Binder Candidates for the Glycine Cleavage System H Protein from Apibacter

Target, glycine cleavage system H protein from Apibacter: MNIPSELLYSSKHIWIKIEGVTAHIGITDYAQKQLGDIIYVDINCIGGKLKIDEVFGTLEAIKTVSDLFMPINGKVLELNQELENLPTLVNTDPYGKGWIIKIELQDTTIDHLFNAEKYKELVN

Starting binder, 65 residues: QSPEEQLKERIELMRRARKSGGEAARKLIRAFIRFLRENADNPEFMAVYERYRDEIFEAIREAMQ

Here is the predicted structure of the unmutated complex.
Amino acid sequence: MNIPSELLYSSKHIWIKIEGVTAHIGITDYAQKQLGDIIYVDINCIGGKLKIDEVFGTLEAIKTVSDLFMPINGKVLELNQELENLPTLVNTDPYGKGWIIKIELQDTTIDHLFNAEKYKELVN
Amino acid sequence: QSPEEQLKERIELMRRARKSGGEAARKLIRAFIRFLRENADNPEFMAVYERYRDEIFEAIREAMQ
Repeated sequence: MNIPSELLYSSKHIWIKIEGVTAHIGITDYAQKQLGDIIYVDINCIGGKLKIDEVFGTLEAIKTVSDLFMPINGKVLELNQELENLPTLVNTDPYGKGWIIKIELQDTTIDHLFNAEKYKELVN
Repeated sequence: QSPEEQLKERIELMRRARKSGGEAARKLIRAFIRFLRENADNPEFMAVYERYRDEIFEAIREAMQ
């Protein structure tokens, strides 16, 4: 199970890659394994300012439907348009091409997030 | 009706949906996903699903166009 050391993680299995004033967000390798094939990605929050734990979308997976919970306060800048045609990028490359949203950070509130070692304890 | 026959019929329904427009196509996609999920705990069904996986995703992609 892959848990990159440079990322932050939420208890809802969302990874965050902060890049200056923006961040990319997706689901972890653990989460995609639990869900199975991602068949449809439903995100309709472009332009919205969302707070920690607000739902920003859903994943329609073969095993279940999963809500996506915002891991950090942010304004949604972009959706990954490749997921419309190839949603299984979330399965095959969850930390790379399988990113889901890009956000603009709204503040520096990150104390609730896990580093890779703490997240590894959560899923083991 | 066998799991393979059921799945093939559902794939065919999805292919027809590409002519139906946005709302109708989305409803059929969600119904198809629900069908897959209702059978996901059945190993015989999942073996058939894996054989048709590429065709399933192609049909969904075409229906979304």

The structures and binding outcomes described here are all computed, the outcomes being estimated from predicted interfaces, and none has been measured in a laboratory.

After Arg30Lys and Arg37Tyr, both on the binder's helix 2, does the starting design bind the target more or less avidly?

Result: Much less avidly, by prediction. In the starting design, binder Arg37 forms a salt bridge with target Glu60, hydrogen-bonds to the backbone of Ala61 and lies against Lys63 and Thr64, while Arg30 only grazes Glu60. The candidate has no reliably predicted placement, so its new contacts can't be read. A likely factor is that tyrosine has no positive charge to offer Glu60, but the pair was tested together. The starting design remains the best design so far.

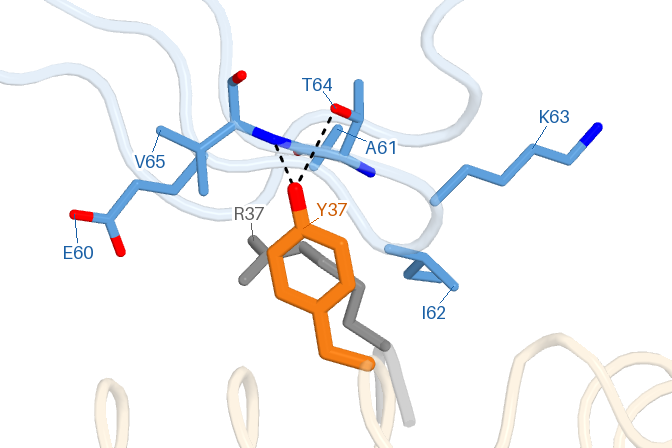
Close-up of Arg37Tyr, with the old side chain in gray, the new one in orange and target residues Glu60, Ala61, Ile62, Lys63, Thr64 and Val65 in blue. Dashes in these pictures mark polar contacts in a single prediction; a bond that most other predictions lack is treated as absent in the text.

Quick question: do Tyr49Ala and Arg53Asn, both on helix 3, make the binder bind the target better?

Result: No, it is predicted to bind far worse. Before the change, binder Tyr49 hydrogen-bonds to target Asp37 and rests on Asp37 and Ile62, and binder Arg53 forms a salt bridge with the same Asp37. Again the candidate's pose is too uncertain to show what replaces these contacts. Alanine can't make the side-chain hydrogen bond and asparagine carries no charge, so both probably weaken the hold on Asp37. Neither mutation is kept.

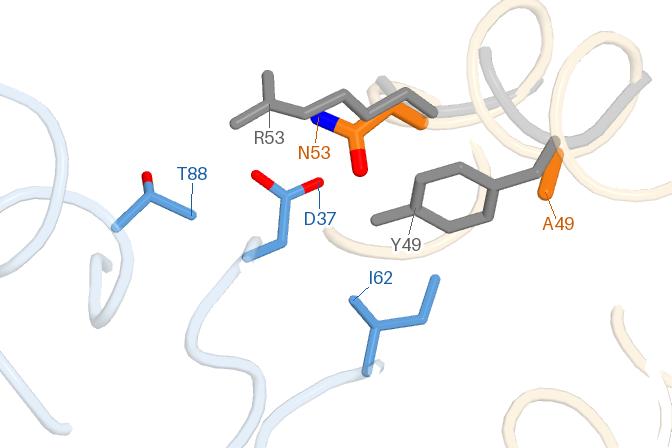
Close-up of Tyr49Ala and Arg53Asn, laid onto the earlier design's pose, with target residues Asp37, Ile62 and Thr88.

What is the binding outcome of Arg30Gln together with Arg37Glu on helix 2?

Result: A large predicted reduction. Arg37 again gives up its salt bridge with target Glu60 and its hydrogen bond to the backbone of Ala61, and no trustworthy pose emerges for the candidate. Glutamate reverses the charge at position 37, and an acid facing the acidic Glu60 should be repelled, which may explain much of the loss. Arg30Gln also removes a positive charge, so its share is unknown. The best design so far is still the starting one.

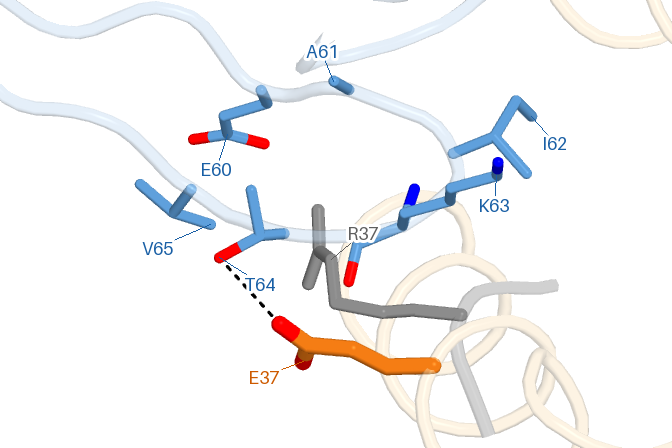
Close-up of Arg37Glu, with target residues Glu60, Ala61, Ile62, Lys63, Thr64 and Val65.

Does Phe57Tyr, a single mutation on helix 3, improve complementarity at the interface with the target?

Result: Yes, predicted binding improves. Phe57 lies against target Asp37, Ile39, Pro87 and Thr88. Tyr57 keeps Ile39, Pro87 and Thr88, exchanges Asp37 for Ile38, and adds a hydrogen bond to the backbone of Ile38. The likely benefit is a hydroxyl group gained without losing the aromatic ring. Elsewhere, binder Ile29 and Ile33 now meet target Tyr40 and Arg30 pairs with Asp42, though Tyr49 loses its hydrogen bond to Asp37. Tyr57 is carried forward.

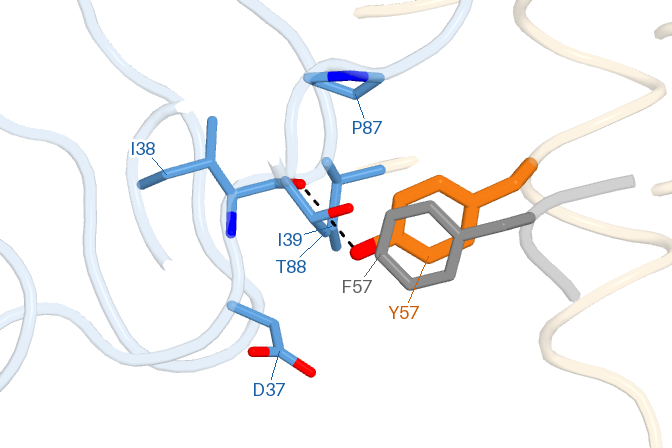
Close-up of Phe57Tyr, with target residues Asp37, Ile38, Ile39, Pro87 and Thr88.

Will the target be bound less tightly after Arg26Lys and Arg30Lys on helix 2?

Result: No, more tightly, according to the prediction. Arg26 has only slight contact with target Tyr40 and Asp42, whereas Lys26 rests on both and forms a salt bridge with Asp42. Lys30 keeps the salt bridge that Arg30 had with Asp42 and also lies along Asp42 and Glu60. Two positive charges now serve an acidic patch, a plausible reason for the gain, though the mutations aren't separated. Tyr49 regains its hydrogen bond to Asp37, while Leu36 loses its packing against Ile62. Both lysines are carried forward.

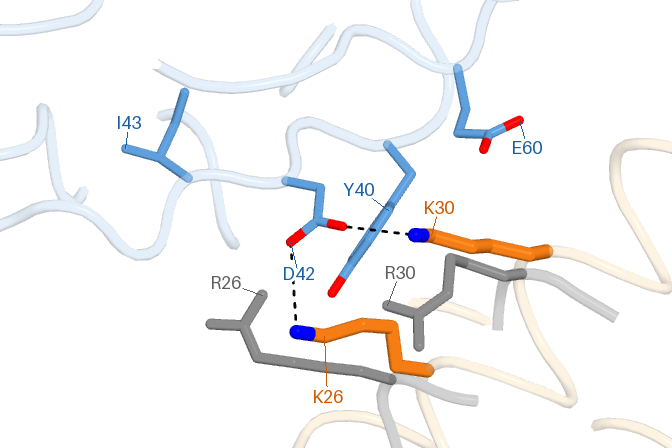
Close-up of Arg26Lys and Arg30Lys, with target residues Tyr40, Asp42, Ile43 and Glu60.

Briefly: Ile29Ala on helix 2 with Ile60Val on helix 3, and binding?

Result: The pair is predicted to impair it. Ile29 sits against target Tyr40, and Ala29 makes no lasting contact. Val60 does better than Ile60 locally, settling against target Ile39 where isoleucine had only a light touch. Meanwhile Lys26 loses its contacts with Tyr40 and Asp42, including the salt bridge. Alanine is probably too small to cover Tyr40, but the test doesn't isolate it. The best design so far stands.

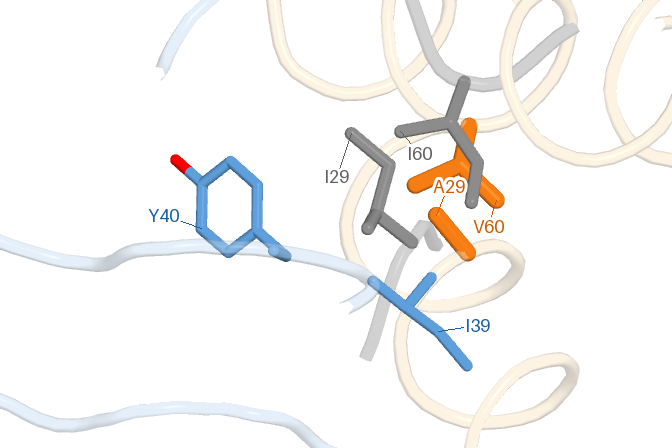
Close-up of Ile29Ala and Ile60Val, with target residues Ile39 and Tyr40.

After Ala40Gln, in the loop following helix 2, and Tyr57Glu, on helix 3, does the binder bind the target more or less avidly?

Result: Far less avidly, it is predicted. Gln40 actually gains contact, lying on target Ile62 and hydrogen-bonding to its backbone, where Ala40 made only slight contact. Glu57, however, loses everything Tyr57 had: the hydrogen bond to the backbone of Ile38 and the packing against Ile38, Ile39, Pro87 and Thr88. Glutamate has no aromatic ring to fill that space, which probably outweighs the gain at position 40. Neither mutation is adopted.

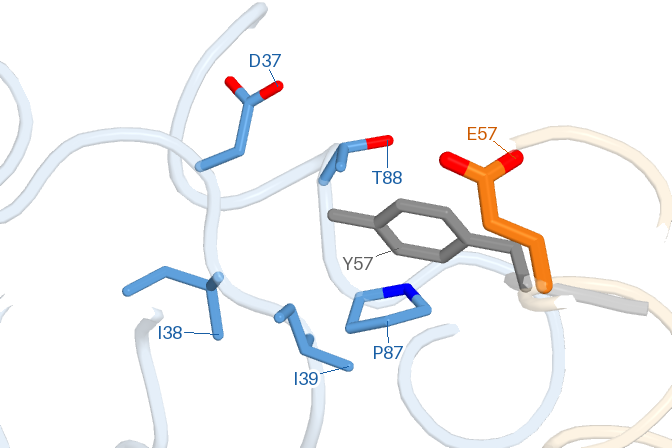
Close-up of Tyr57Glu, with target residues Asp37, Ile38, Ile39, Pro87 and Thr88.

Quick question: does Ala40Gly, alone in the loop, make the binder bind the target better?

Result: No, it is predicted to bind worse. The light touch of Ala40 on target Ile62 disappears, since glycine has no side chain to supply it. Yet binder Leu36 gains packing against Ile62, and Met64 gains contact with Glu84. The listed contacts therefore don't account for the drop. Ala40 stays.

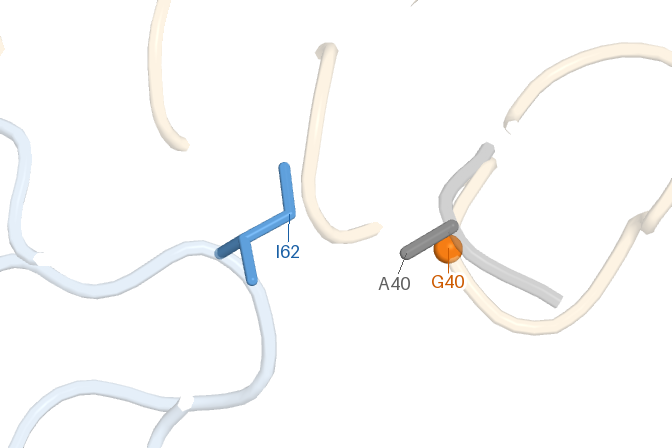
Close-up of Ala40Gly, with target residue Ile62.

What is the binding outcome of Arg53Leu on helix 3 with Gln65Glu at the binder's end?

Result: A predicted reduction. Arg53 holds target Asp37 through a salt bridge, and Leu53 has no lasting contact with the target. Position 65 makes none before or after. Tyr49 also loses its hydrogen bond to Asp37, while Ala40 gains packing on Ile62. The likeliest reason is that leucine, being uncharged, can't pair with Asp37, although Gln65Glu hasn't been ruled out. The best design so far is unchanged.

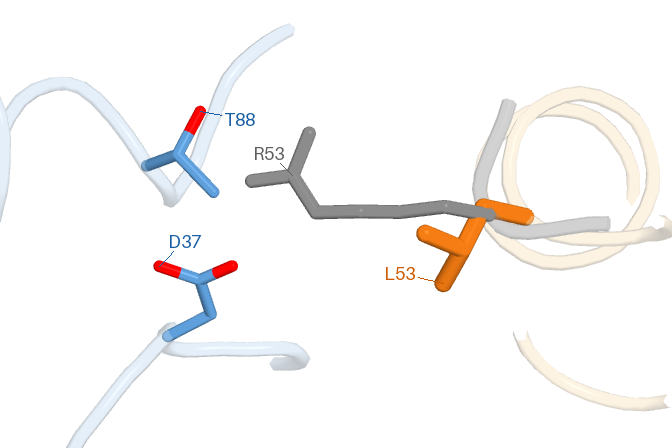
Close-up of Arg53Leu, with target residues Asp37 and Thr88.

Do Tyr57His and Arg61Gln, both on helix 3, improve complementarity at the interface with the target?

Result: No, predicted binding worsens greatly. His57 keeps only Pro87, losing the hydrogen bond to the backbone of Ile38 and the packing against Ile38, Ile39 and Thr88. Gln61 still lies on target Asn85 and hydrogen-bonds to it, where Arg61 hydrogen-bonds to its backbone. Because position 61 stays engaged, the smaller ring at position 57 is the likelier weakness, though that remains an inference. Both original residues are retained.

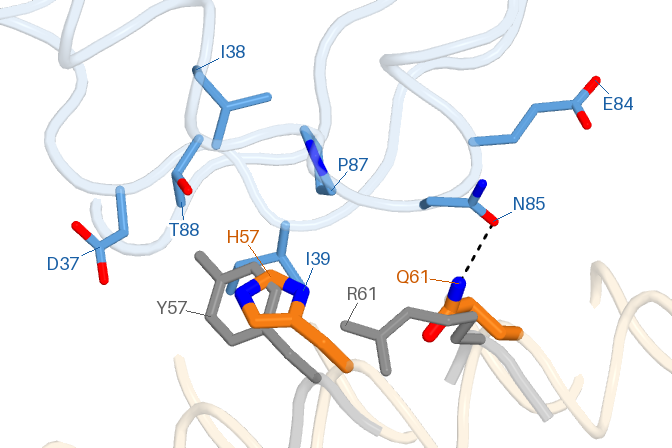
Close-up of Tyr57His and Arg61Gln, with target residues Asp37, Ile38, Ile39, Glu84, Asn85, Pro87 and Thr88.

Will the target be bound less tightly after Leu36Phe on helix 2 and Ala40Lys in the loop?

Result: Yes, much less tightly, by prediction. Leu36 lightly touches target Ile39 and Ile62, and Ala40 lightly touches Ile62. The candidate's pose is not dependable, so the contacts of Phe36 and Lys40 are unknown. Both new side chains are larger, and crowding is one possible cause, but the data can't say which matters. The best design so far keeps Leu36 and Ala40.

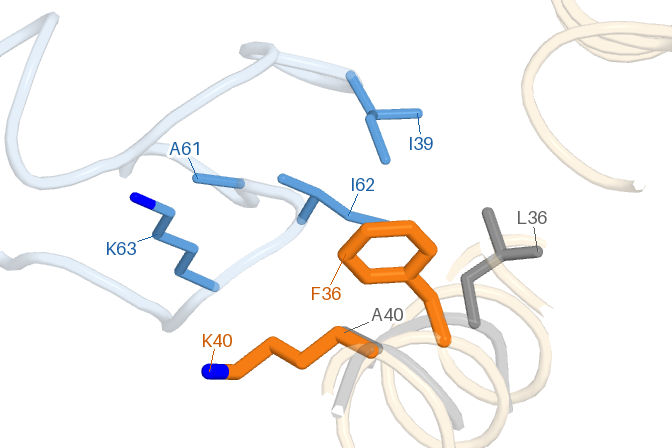
Close-up of Leu36Phe and Ala40Lys, laid onto the earlier design's pose, with target residues Ile39, Ala61, Ile62 and Lys63.

Briefly: Lys30His and Leu36Phe, both on helix 2, and binding?

Result: They are predicted to impair it severely. Lys30 has a salt bridge with target Asp42 and lies along Asp42 and Glu60; Leu36 lightly touches Ile39 and Ile62. What replaces these contacts is unclear, because the candidate has no settled pose. Histidine is mostly uncharged near neutral pH, so a weaker attraction to Asp42 may contribute, as may the bulkier Phe36. Neither mutation is carried forward.

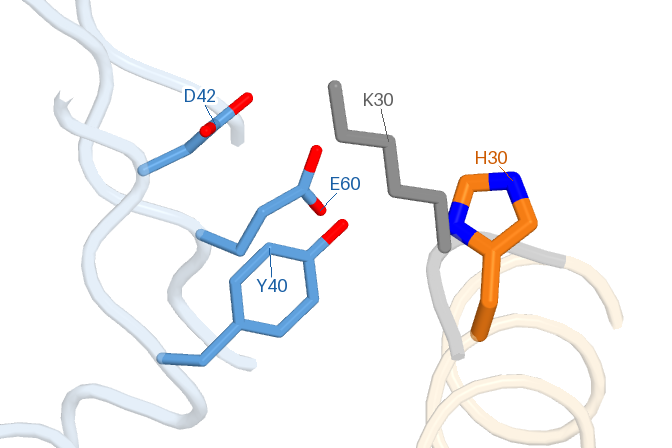
Close-up of Lys30His, with target residues Tyr40, Asp42 and Glu60.

After Ile33Ala on helix 2 and Ala40Val in the loop, does the binder bind the target more or less avidly?

Result: More avidly, it is predicted. Ala33 keeps contact with target Ile39 but gives up Tyr40 and Glu60. Val40 now packs firmly against Ile62, which Ala40 only brushed. Around them, Leu36 gains Ile39, Arg37 gains Val65 and Met64 gains Glu84, while Lys26 loses packing on Asp42 and Tyr57 loses packing on Ile38. Valine's larger nonpolar surface suits Ile62, a plausible part of the gain, but the two mutations can't be credited separately. Both are carried forward.

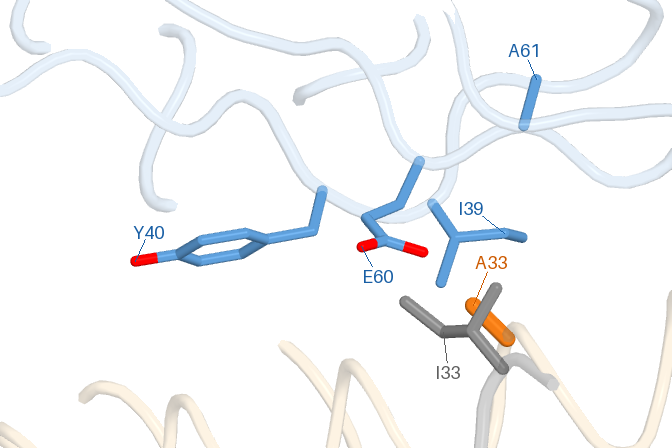
Close-up of Ile33Ala, with target residues Ile39, Tyr40, Glu60 and Ala61.

Quick question: do Leu13Glu on helix 1 and Arg53Lys on helix 3 make the binder bind the target better?

Result: No, predicted binding stays about the same. Position 13 makes no lasting contact with the target in either version. Lys53 keeps the salt bridge that Arg53 has with target Asp37 and adds some packing on it. Retaining the positive charge probably explains why little changes. The best design so far keeps Leu13 and Arg53.

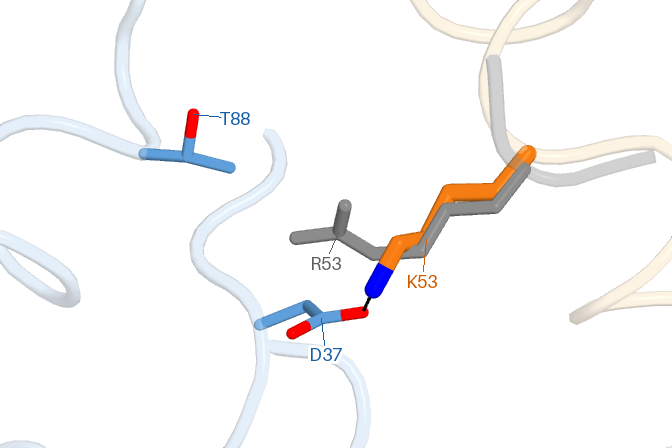
Close-up of Arg53Lys, with target residues Asp37 and Thr88.

What is the binding outcome of Arg37Lys on helix 2 with Val40Met in the loop?

Result: A large predicted reduction. Arg37 has its salt bridge with target Glu60, its hydrogen bond to the backbone of Ala61, and packing against Ile62, Lys63, Thr64 and Val65. Lys37 retains only the packing on Lys63 and Thr64. Met40 still covers Ile62 and also reaches Lys63. The charge is the same at position 37, but lysine's single amino group offers fewer hydrogen bonds than arginine's broader head, a likely handicap here. Arg37 and Val40 stay.

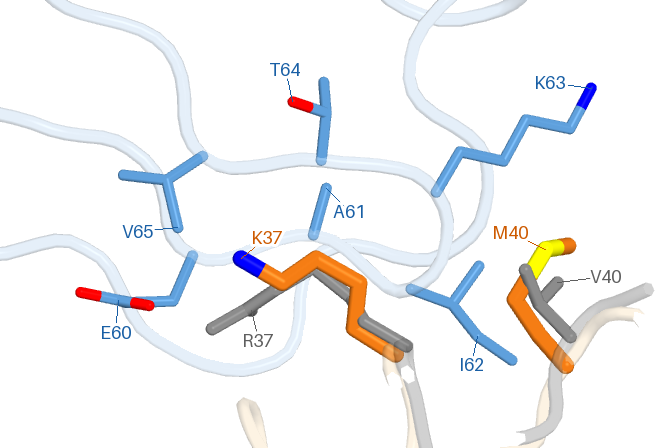
Close-up of Arg37Lys and Val40Met, with target residues Glu60, Ala61, Ile62, Lys63, Thr64 and Val65.

Do Lys26Val on helix 2 and Met64Arg on helix 3 improve complementarity at the interface with the target?

Result: No, predicted binding is essentially unchanged. Val26 still lies against target Tyr40 but loses the salt bridge Lys26 has with Asp42. Arg64 keeps Met64's contacts with Tyr40 and Glu84 and adds a salt bridge with Glu84. One charge pair is lost and another gained, so the two may offset each other. The best design so far is not replaced.

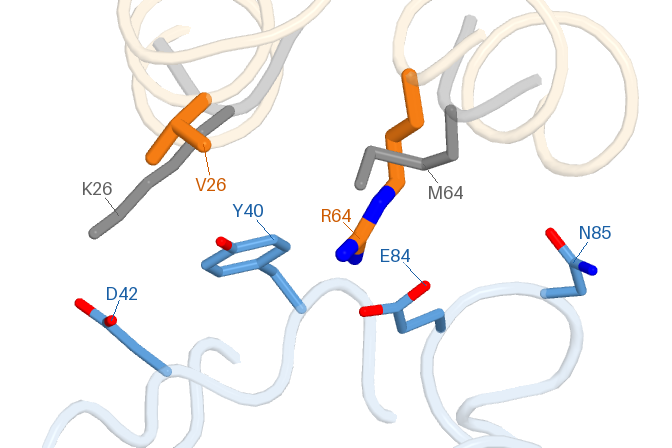
Close-up of Lys26Val and Met64Arg, with target residues Tyr40, Asp42, Glu84 and Asn85.

Will the target be bound less tightly after Ile29Val on helix 2 and Tyr57Met on helix 3?

Result: Yes, less tightly, the prediction suggests. Val29 still packs against target Tyr40. Met57 touches Asp37 and Thr88 but loses Pro87 and the hydrogen bond to the backbone of Ile38, and Lys26 loses its salt bridge with Asp42. Methionine has neither the ring nor the hydroxyl of tyrosine, so position 57 is the likelier source of the drop, though not a proven one. Neither mutation is kept.

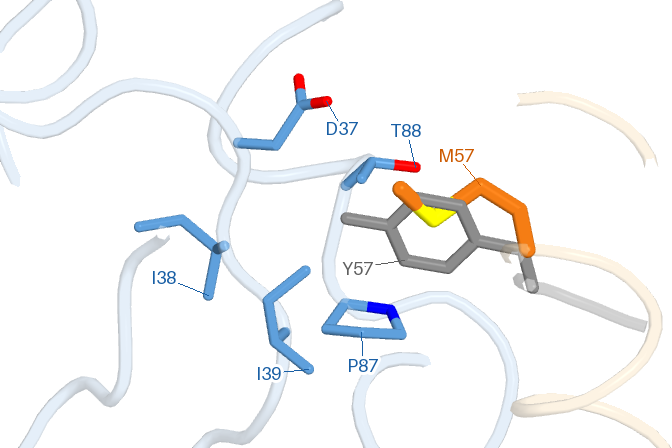
Close-up of Tyr57Met, with target residues Asp37, Ile38, Ile39, Pro87 and Thr88.

The overall best is therefore the candidate with Ile33Ala and Ala40Val, which also carries Phe57Tyr, Arg26Lys and Arg30Lys. It is predicted to bind far better than the starting design.

Final binder: QSPEEQLKERIELMRRARKSGGEAAKKLIKAFARFLRENVDNPEFMAVYERYRDEIYEAIREAMQ

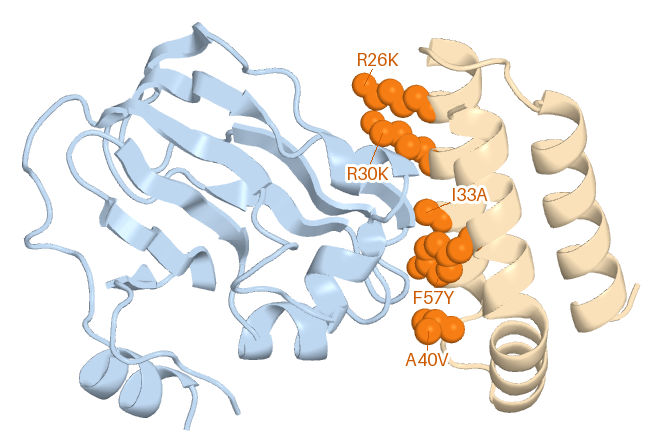
The whole final complex, with the target in pale blue, the binder in pale orange and the side chains that differ from the start as orange spheres.

What does this target want from a binder? At position 57, the predictions favor tyrosine, whose ring meets Pro87 and Thr88 while its hydroxyl serves the backbone of Ile38. Phenylalanine alone is weaker, and glutamate, histidine and methionine all appear in weaker pairs. At position 37 they favor arginine for Glu60 and the Ala61 backbone; tyrosine, glutamate and even lysine each accompany a large loss, always beside a second mutation.

Positive charge suits the acidic residues. Position 53 should carry arginine or lysine for Asp37, since asparagine and leucine both occur in losing pairs. Lysines at 26 and 30 suit Asp42, although valine at 26 is tolerated when arginine at 64 reaches Glu84. Tyr49 also serves Asp37, and its one replacement, alanine, was in a losing pair.

The nonpolar contacts need fitting side chains. Position 29 calls for enough bulk to cover Tyr40, with alanine doubtful. Position 33 accepts alanine, at least beside Val40. At position 40, valine covers Ile62 well and glycine is unfavorable, while the larger residues tried there came only in losing pairs. Leucine at 36 is the safer choice, as phenylalanine appears in two large losses, neither of which isolates it. Above all, the predictions advise against giving up the contacts of Tyr57 and Arg37 for small gains elsewhere.